The target is an N-acetyltransferase domain-containing protein from Bacteroidales.

Target sequence: MDINQVLSSIEQVKNLNEHQVVYVGKPSVAFFKEYILVHDNDFYEPLNGRIDVDAFVEKVHSLSTTFVLVVNGELAGLIASYFYDLPSEKGFITLTHTKREFRGLHLSTILLQAVQDYARSICFKYIDLMVYKDNAPAFNLYKKYGFEVLEDNNGRCLMRWTA

Starting minibinder sequence: SSVFDEYASDAEYLISLLESIAGDDKELRKEMEILRSAFRSESESFFEELDKVRKKVEKKAGEKIAEFISPMFDFLKKQQ

Computed backbone of the complex, before any changes:
């Protein structure tokens, strides 16, 4: 797998060990569109046919800070986030996915902790996200790693981690 | 599920940014209260209120801020 086809620019690389690497950058349009379409049936709710995927991909390509986990040279998952330098000092996670064959609390934990470490390294105070309560695996993972519910709108929760 | 469920994360992020931009501006904060209420209630007026806020923010915000938030406004408008 060629990481330069995955990320159009790389900000950071974190080698966790010989087999696990986290890259940080902006996802390329071609990669990210294909990723969404290939894994659409594995998202909590499918995106294709529900949103304008081309518009979503362009927004994430242009603006995001995206964390990609590679395990033994294979793409295992990603977290797309925004860390724009506004007075709010607030990061935001817009998409989290771990591939089915790599799914486990530990690998999702690695990605989430990488986002939290990044926020600390650039002195951001908060990370927000939205998650449905009935997506219990994701909701419970975020709670375990320090996210608190700020708002609950009929099961659609705004959660915040404070650095 | 409603269309708001499908774009909720993107809408929440943009609304949060706009609330930060509004700061102590009383008129803009009033518009932001209307916009956030429309989001929470999934009102058909959401996109109209979003456009009102966009116009006011474009007059207030510096060029760097406007360049960052314009794609987010554009994304939500395409979902209309």
């Amino acid at each position: 797998m060629d990481i330069n086809q995955v990320l159009s620019s790389i900000e950071q690389v974190k080698n966790l060990n010989e087999h696990q690497v986290v890259y940080v950058g902006k996802p390329s349009v071609a990669f990210f569109k294909e990723y969404i379409l290939v894994h659409d049936n594995d998202f909590y709710e499918p995106l294709n046919g529900r949103i304008d995927v081309d518009a979503f991909v362009e927004k994430v390509h242009s603006l995001s800070t995206t964390f990609v986990l590679v395990v033994n040279g294979e793409l295992a998952g990603l977290i797309a986030s925004y860390f724009y330098d506004l007075p709010s000092e607030k990061g935001f996670i817009t998409l989290t996915h771990t591939k089915r064959e790599f799914r486990g609390l530990h690998l999702s934990t690695i990605l989430l902790q990488a986002v939290q470490d990044y926020a600390r390294s650039i002195c951001f105070k908060y990370i927000d996200l939205m998650v449905y309560k009935d997506n219990a695996p994701a909701f419970n993972l975020y709670k375990k790693y320090g996210f608190e519910v700020l708002e609950d709108n009929n099961g659609r929760c705004l959660m915040r981690w404070t650095a | 599920s409603s269309v708001f469920d499908e774009y909720a994360s993107d809408a929440e992020y943009l609304i949060s940014l706009l609330e930060s931009i509004a700061g102590d501006d009383k008129e803009l904060r009033k518009e932001m209260e209307i916009l956030r209420s429309a989001f929470r209630s999934e009102s058909e007026s959401f996109f109209e209120e979003l456009d009102k806020v966009r116009k006011k923010v474009e007059k207030k915000a510096g060029e760097k801020i406007a360049e960052f938030i314009s794609p987010m406004f554009d994304f939500l408008k395409k979902q209309q």

All structures and binding effects described here were predicted by computation, and none was measured in a laboratory.

The first variant, E6N with A8R, was predicted to bind far worse than the starting design, and it could not be placed reliably on the target. Binder E6 had formed a salt bridge with target R50, while A8 had rested against target R156. Removing an acid and adding an arginine beside these positive residues probably made a poor electrostatic match.

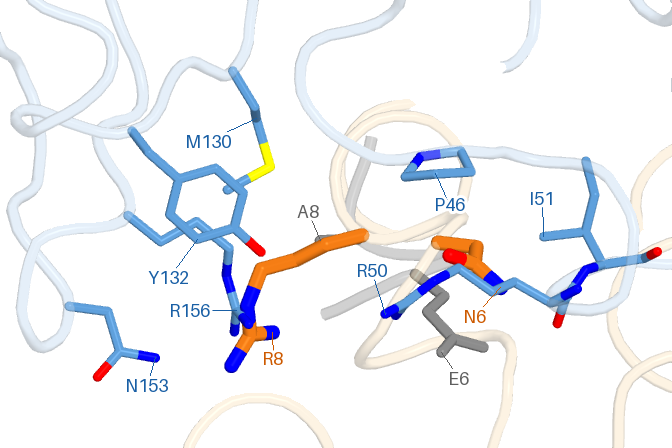
E6N and A8R overlaid on the earlier pose near target R50 and R156, with old side chains gray, new ones orange and target residues blue. Only one of the repeated predictions is pictured each time, with dashes for its possible hydrogen bonds; the description keeps to bonds found in a majority of the models.

Y7R with F68M was also inferior to the start by the score. The new loop arginine reached target I51, but in helix 4 the methionine lay against target Y84 and L86, giving up the phenylalanine's contact with L63. The pose shifted, and binder P71 left L63 too, suggesting poorer coverage of that hydrophobic residue.

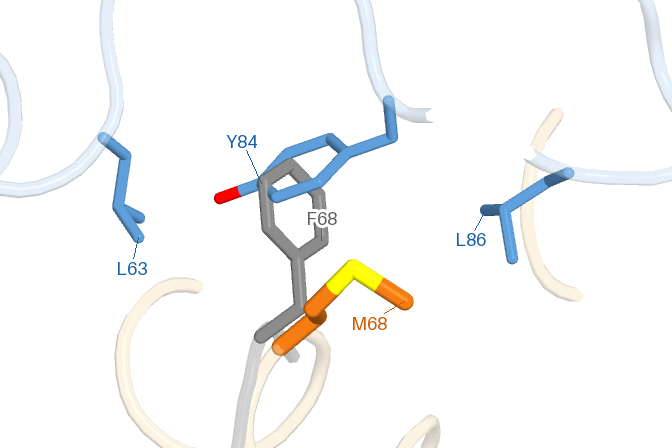
F68M with target L63, Y84 and L86.

D74E, in helix 4, was predicted to boost binding and became the best design so far. Neither acid touched the target consistently. Binder S1 gained a hydrogen bond to target E45, but the contacts offered no direct explanation. Glutamate's greater preference for helices may have helped.

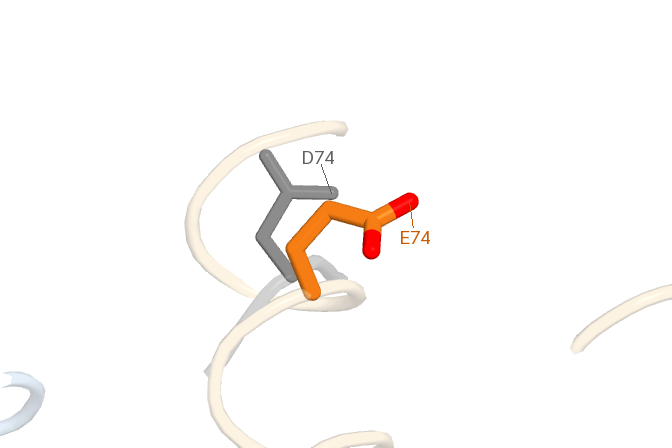
D74E, with no target residue close enough to draw.

With D10Y and F39L added to that design, the modelled interface deteriorated sharply, leaving no trustworthy pose. Binder D10, in helix 1, had paired with target K59, whereas F39 had only grazed target R156. The lost salt bridge was a plausible cause, although F39L could also have disturbed the binder's fold.

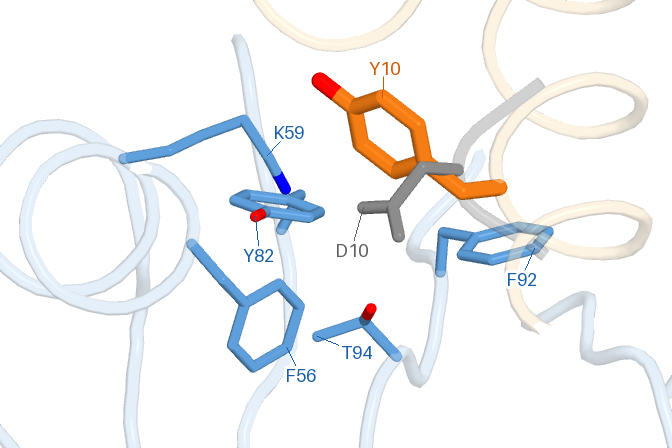
D10Y superimposed on the earlier pose, among target F56, K59, Y82, F92 and T94.

The pair E12Q and I65T was predicted to be advantageous, and both were carried forward. Binder E12 had sat near the like charge of target E151. Glutamine presumably relieved that repulsion while staying against target M130 and L158, though it left F92. In helix 4, threonine kept the isoleucine's contact with target L86 and added hydrogen bonds to Y84. Either mutation could have supplied the gain.

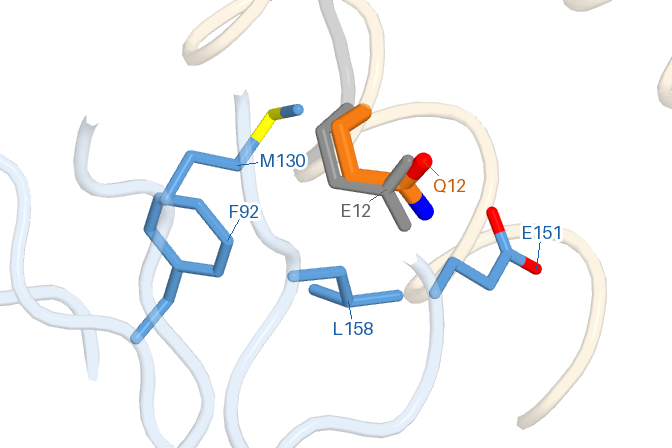
E12Q with target F92, M130, E151 and L158.

Combining D5N, F68Y and F75D was predicted to be severely damaging, and no dependable pose emerged. Binder D5 had only brushed target R50, Y132 and R156. In contrast, F68 had nestled against target L63, Y82 and Y84, and F75 against A55, F56 and K59. Putting a charge in place of the F75 ring probably cost hydrophobic packing, but the three effects could not be separated.

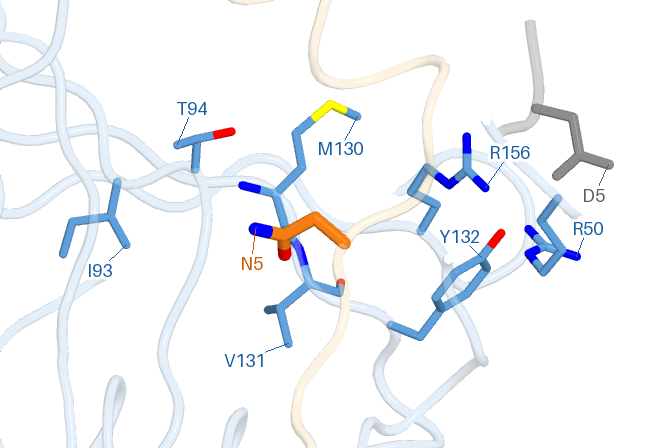
D5N overlaid on the earlier pose near target R50, Y132 and R156.

The variant carrying L17T, V57A and K64R was superior by the score and became the best design so far. Binder K64 had made a backbone hydrogen bond with target Y84. Arginine instead bonded to the backbone of target F83 and lay along Y84 and L86, a role suited to its long chain and flat polar tip. Binder position 17 moved from target Y84 to D85, and position 57 stayed out of contact. The individual contributions remained unknown.

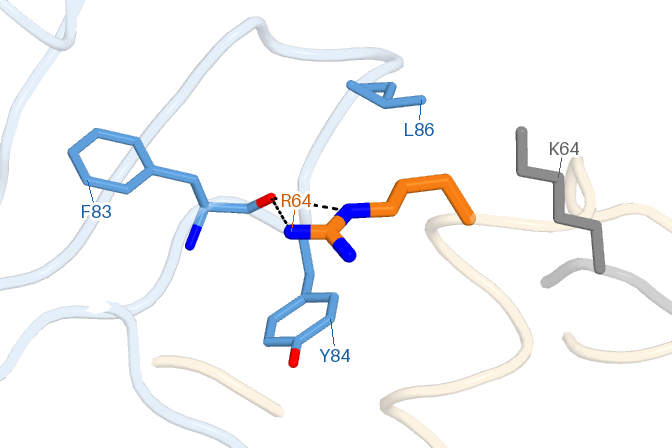
K64R beside target F83, Y84 and L86, with the old binder superimposed on the new pose.

D10L together with F75W was predicted to diminish binding greatly, and the binder's placement became uncertain. By this stage, binder D10 combined its salt bridge to target K59 with hydrogen bonds to Y82 and T94, none of which a leucine side chain could make. Tryptophan may also have been too bulky for the F75 site.

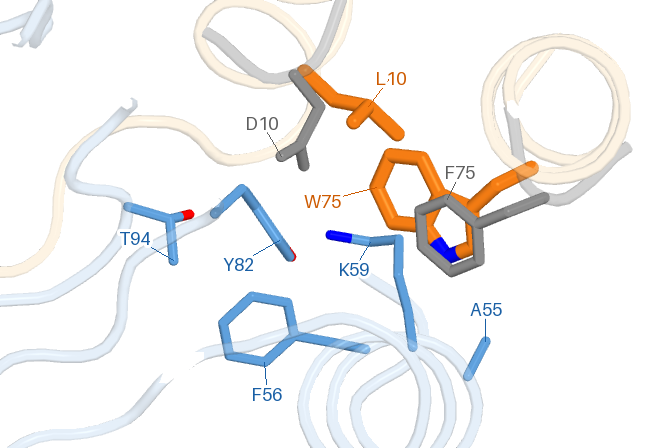
F75W and D10L with target A55, F56, K59, Y82 and T94.

Y7F and Q79M were predicted to be tolerated, scoring about the same as the best design so far, and were not kept. Phenylalanine retained the tyrosine's contacts with target I51 and F56, suggesting that the ring mattered more than the hydroxyl. Binder position 79 only skimmed target D52 and A55 with either side chain.

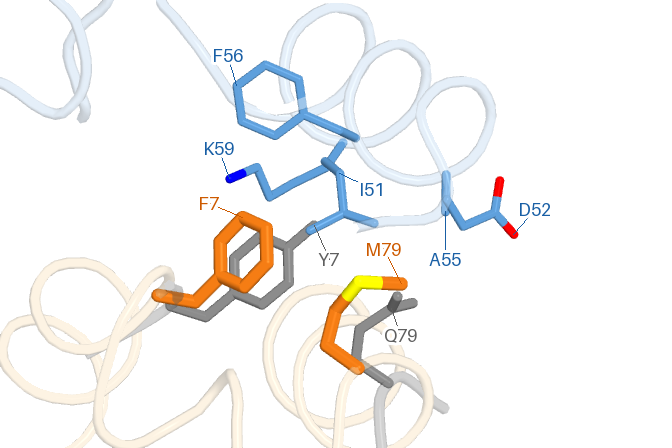
Y7F and Q79M with target I51, D52, A55, F56 and K59.

The modelled interface deteriorated badly with S9F, D10F and F75R, which yielded no credible pose. Binder S9 had sat against target F92 and M130, where a ring might not fit. D10F removed the acid paired with target K59, and F75R brought a positive charge near that same lysine. Any of these could have been responsible.

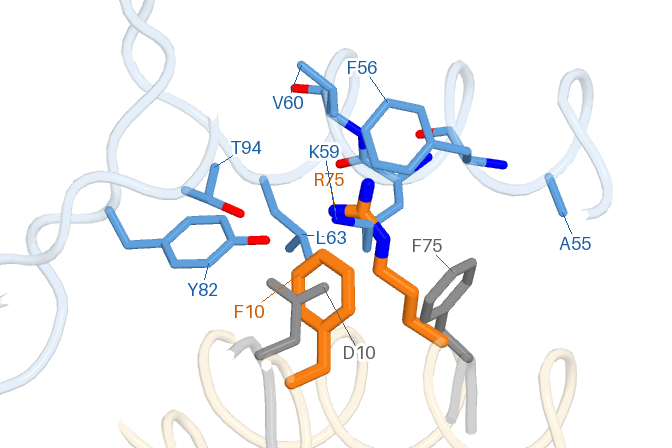
F75R and D10F overlaid on the earlier pose near target A55, F56, K59, Y82 and T94.

S9T with F75L was predicted to bind much worse, again without a reliable pose. Although both mutations were chemically mild, threonine added a branch beside target F92 and M130, and leucine offered less surface to target A55, F56 and K59. At least one of these sites seemed sensitive to shape.

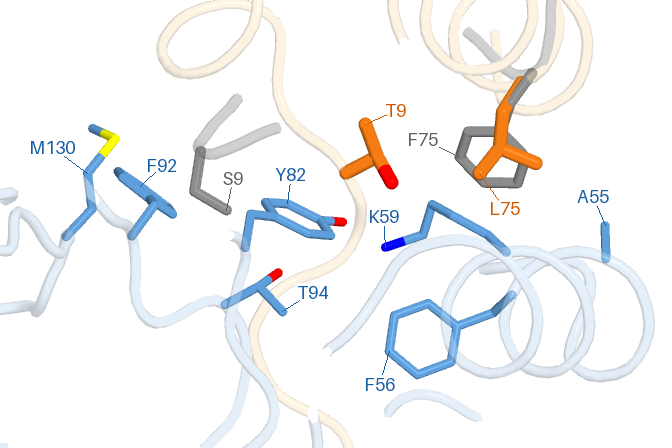
F75L and S9T superimposed on the earlier pose near target F56, K59, F92 and M130.

On its own, F4W was inferior by the score. Binder F4, in the opening loop, had made a backbone hydrogen bond with target R156, which the tryptophan only grazed. Binder F75 also lost contact with target F56. The original side chain may have helped position the loop.

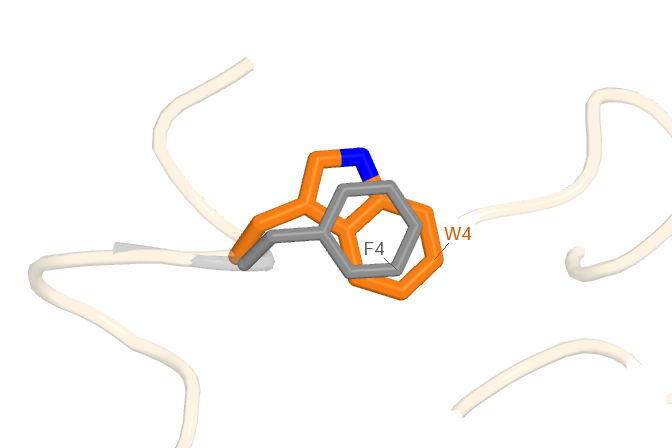
F4W, with no target residue near enough to show.

E6M, Y13S and M72W together were predicted to be highly damaging, and the pose could not be established. Binder Y13, in helix 1, had fitted against target Y82, D85, G91 and F92 while hydrogen bonding to the backbone of Y84, D85 and K90. Serine was probably too short to do this. The variant also removed the salt bridge to target R50 and enlarged a side chain lying against target K59, L63 and Y82.

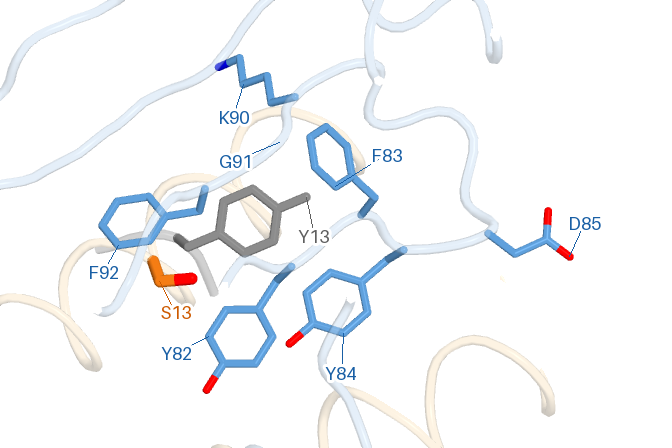
Y13S with target Y82, F83, Y84, D85, K90, G91 and F92.

S9G and I21V were predicted to bind better as a pair, and this variant became the best design so far. Glycine made only slight contact with target F92 and M130, and binder position 21 remained marginal to target P87. Elsewhere, binder D5 gained a hydrogen bond to target Y132, and P71 met target L63. Less bulk at position 9 may have eased the fit, consistent with the earlier variants that enlarged it, though it was never changed alone.

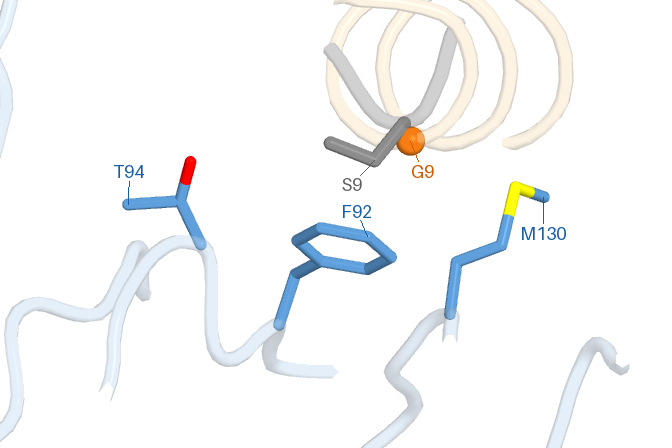
S9G with target F92, T94 and M130.

The combination of R64N and M72F was far inferior by the score. The short asparagine lost the arginine's hold on target F83, Y84 and L86. Phenylalanine kept the methionine's contacts with target L63 and Y82 but not K59. Binder F68 and P71 also lost contacts, suggesting that helix 4 sat less snugly.

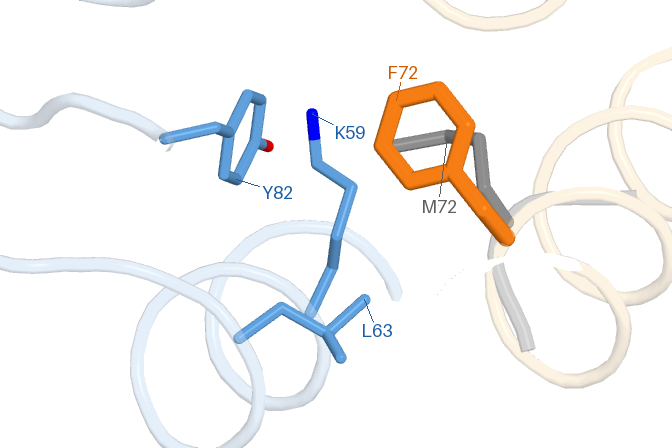
M72F with target K59, L63 and Y82.

F4M with M72S was predicted to diminish binding heavily. Serine hydrogen bonded to target K59 but gave up the hydrophobic contact with L63 and Y82, probably a poor trade. In the binder's opening loop, position 4 lost its bond to target R156, and Y7 came away from target I51 and F56.

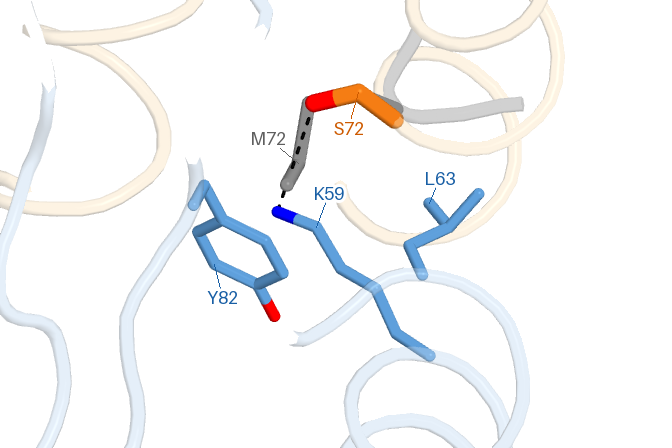
M72S with target K59, L63 and Y82.

D10H alone was predicted to bind far worse. Histidine preserved the hydrogen bonds to target Y82 and T94 and touched F56, but the salt bridge to K59 disappeared. This suggested that the site needed a compact negative side chain, in agreement with the tyrosine, leucine and phenylalanine variants.

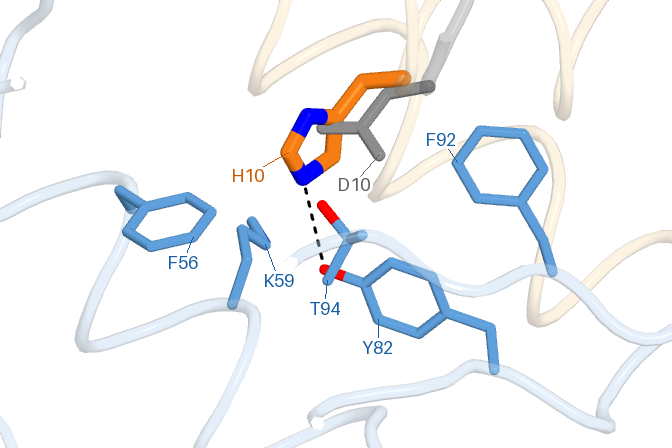
D10H with target F56, K59, Y82, F92 and T94.

With E6K and S20N, the modelled interface deteriorated. Lysine hydrogen bonded to the backbone of target R50, but both binder E6 and D5 lost their salt bridges to that arginine. In helix 1, asparagine kept the serine's hydrogen bonds to target D85 and S88, so the charge reversal was the likelier cause.

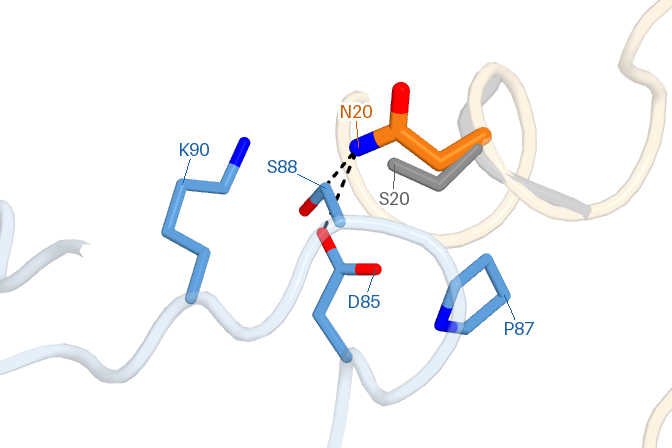
S20N with target D85, P87, S88 and K90.

The best design overall carried S9G, E12Q, L17T, I21V, V57A, K64R, I65T and D74E. It was predicted to bind far better than the start, with a confidently modelled interface.

Final sequence: SSVFDEYAGDAQYLISTLESVAGDDKELRKEMEILRSAFRSESESFFEELDKVRKKAEKKAGERTAEFISPMFEFLKKQQ

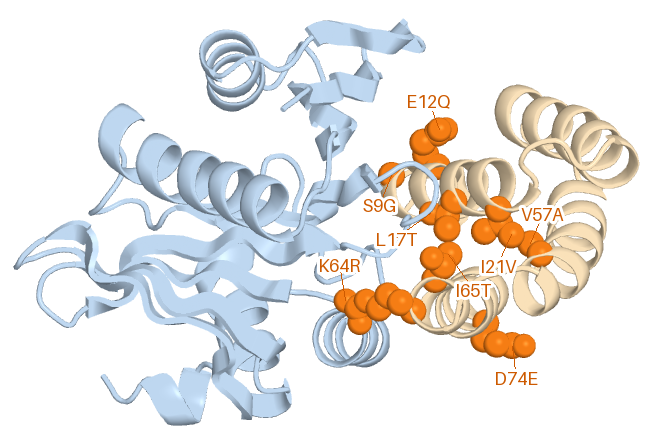
The final complex, with the target pale blue, the binder pale orange and side chains that differ from the start as orange spheres.

For this target, the predictions favored binder acids facing the target's positive residues: D10 at K59, and D5 and E6 around R50 and R156. D10 had the most direct support. They also favored binder Y13, with its ring against target Y82 and F92 and its hydrogen bonds to the neighboring backbone. In the binder's opening loop, F4 was preferable to tryptophan, and either tyrosine or phenylalanine at position 7 covered target I51 and F56.

Along binder helix 4, the preferred side chains were the hydrophobic F68, M72 and F75, spanning target F56, K59, L63, Y82 and Y84, with R64 and T65 bonding to the backbone of target F83 and Y84. A very small residue at binder position 9 and a neutral one at 12, near target E151, also appeared suitable. These preferences came from grouped mutations and were less certain. The predictions argued against removing the acids at binder positions 6 and 10, adding bulk at 9, or changing the size or polarity of Y13, M72 and F75.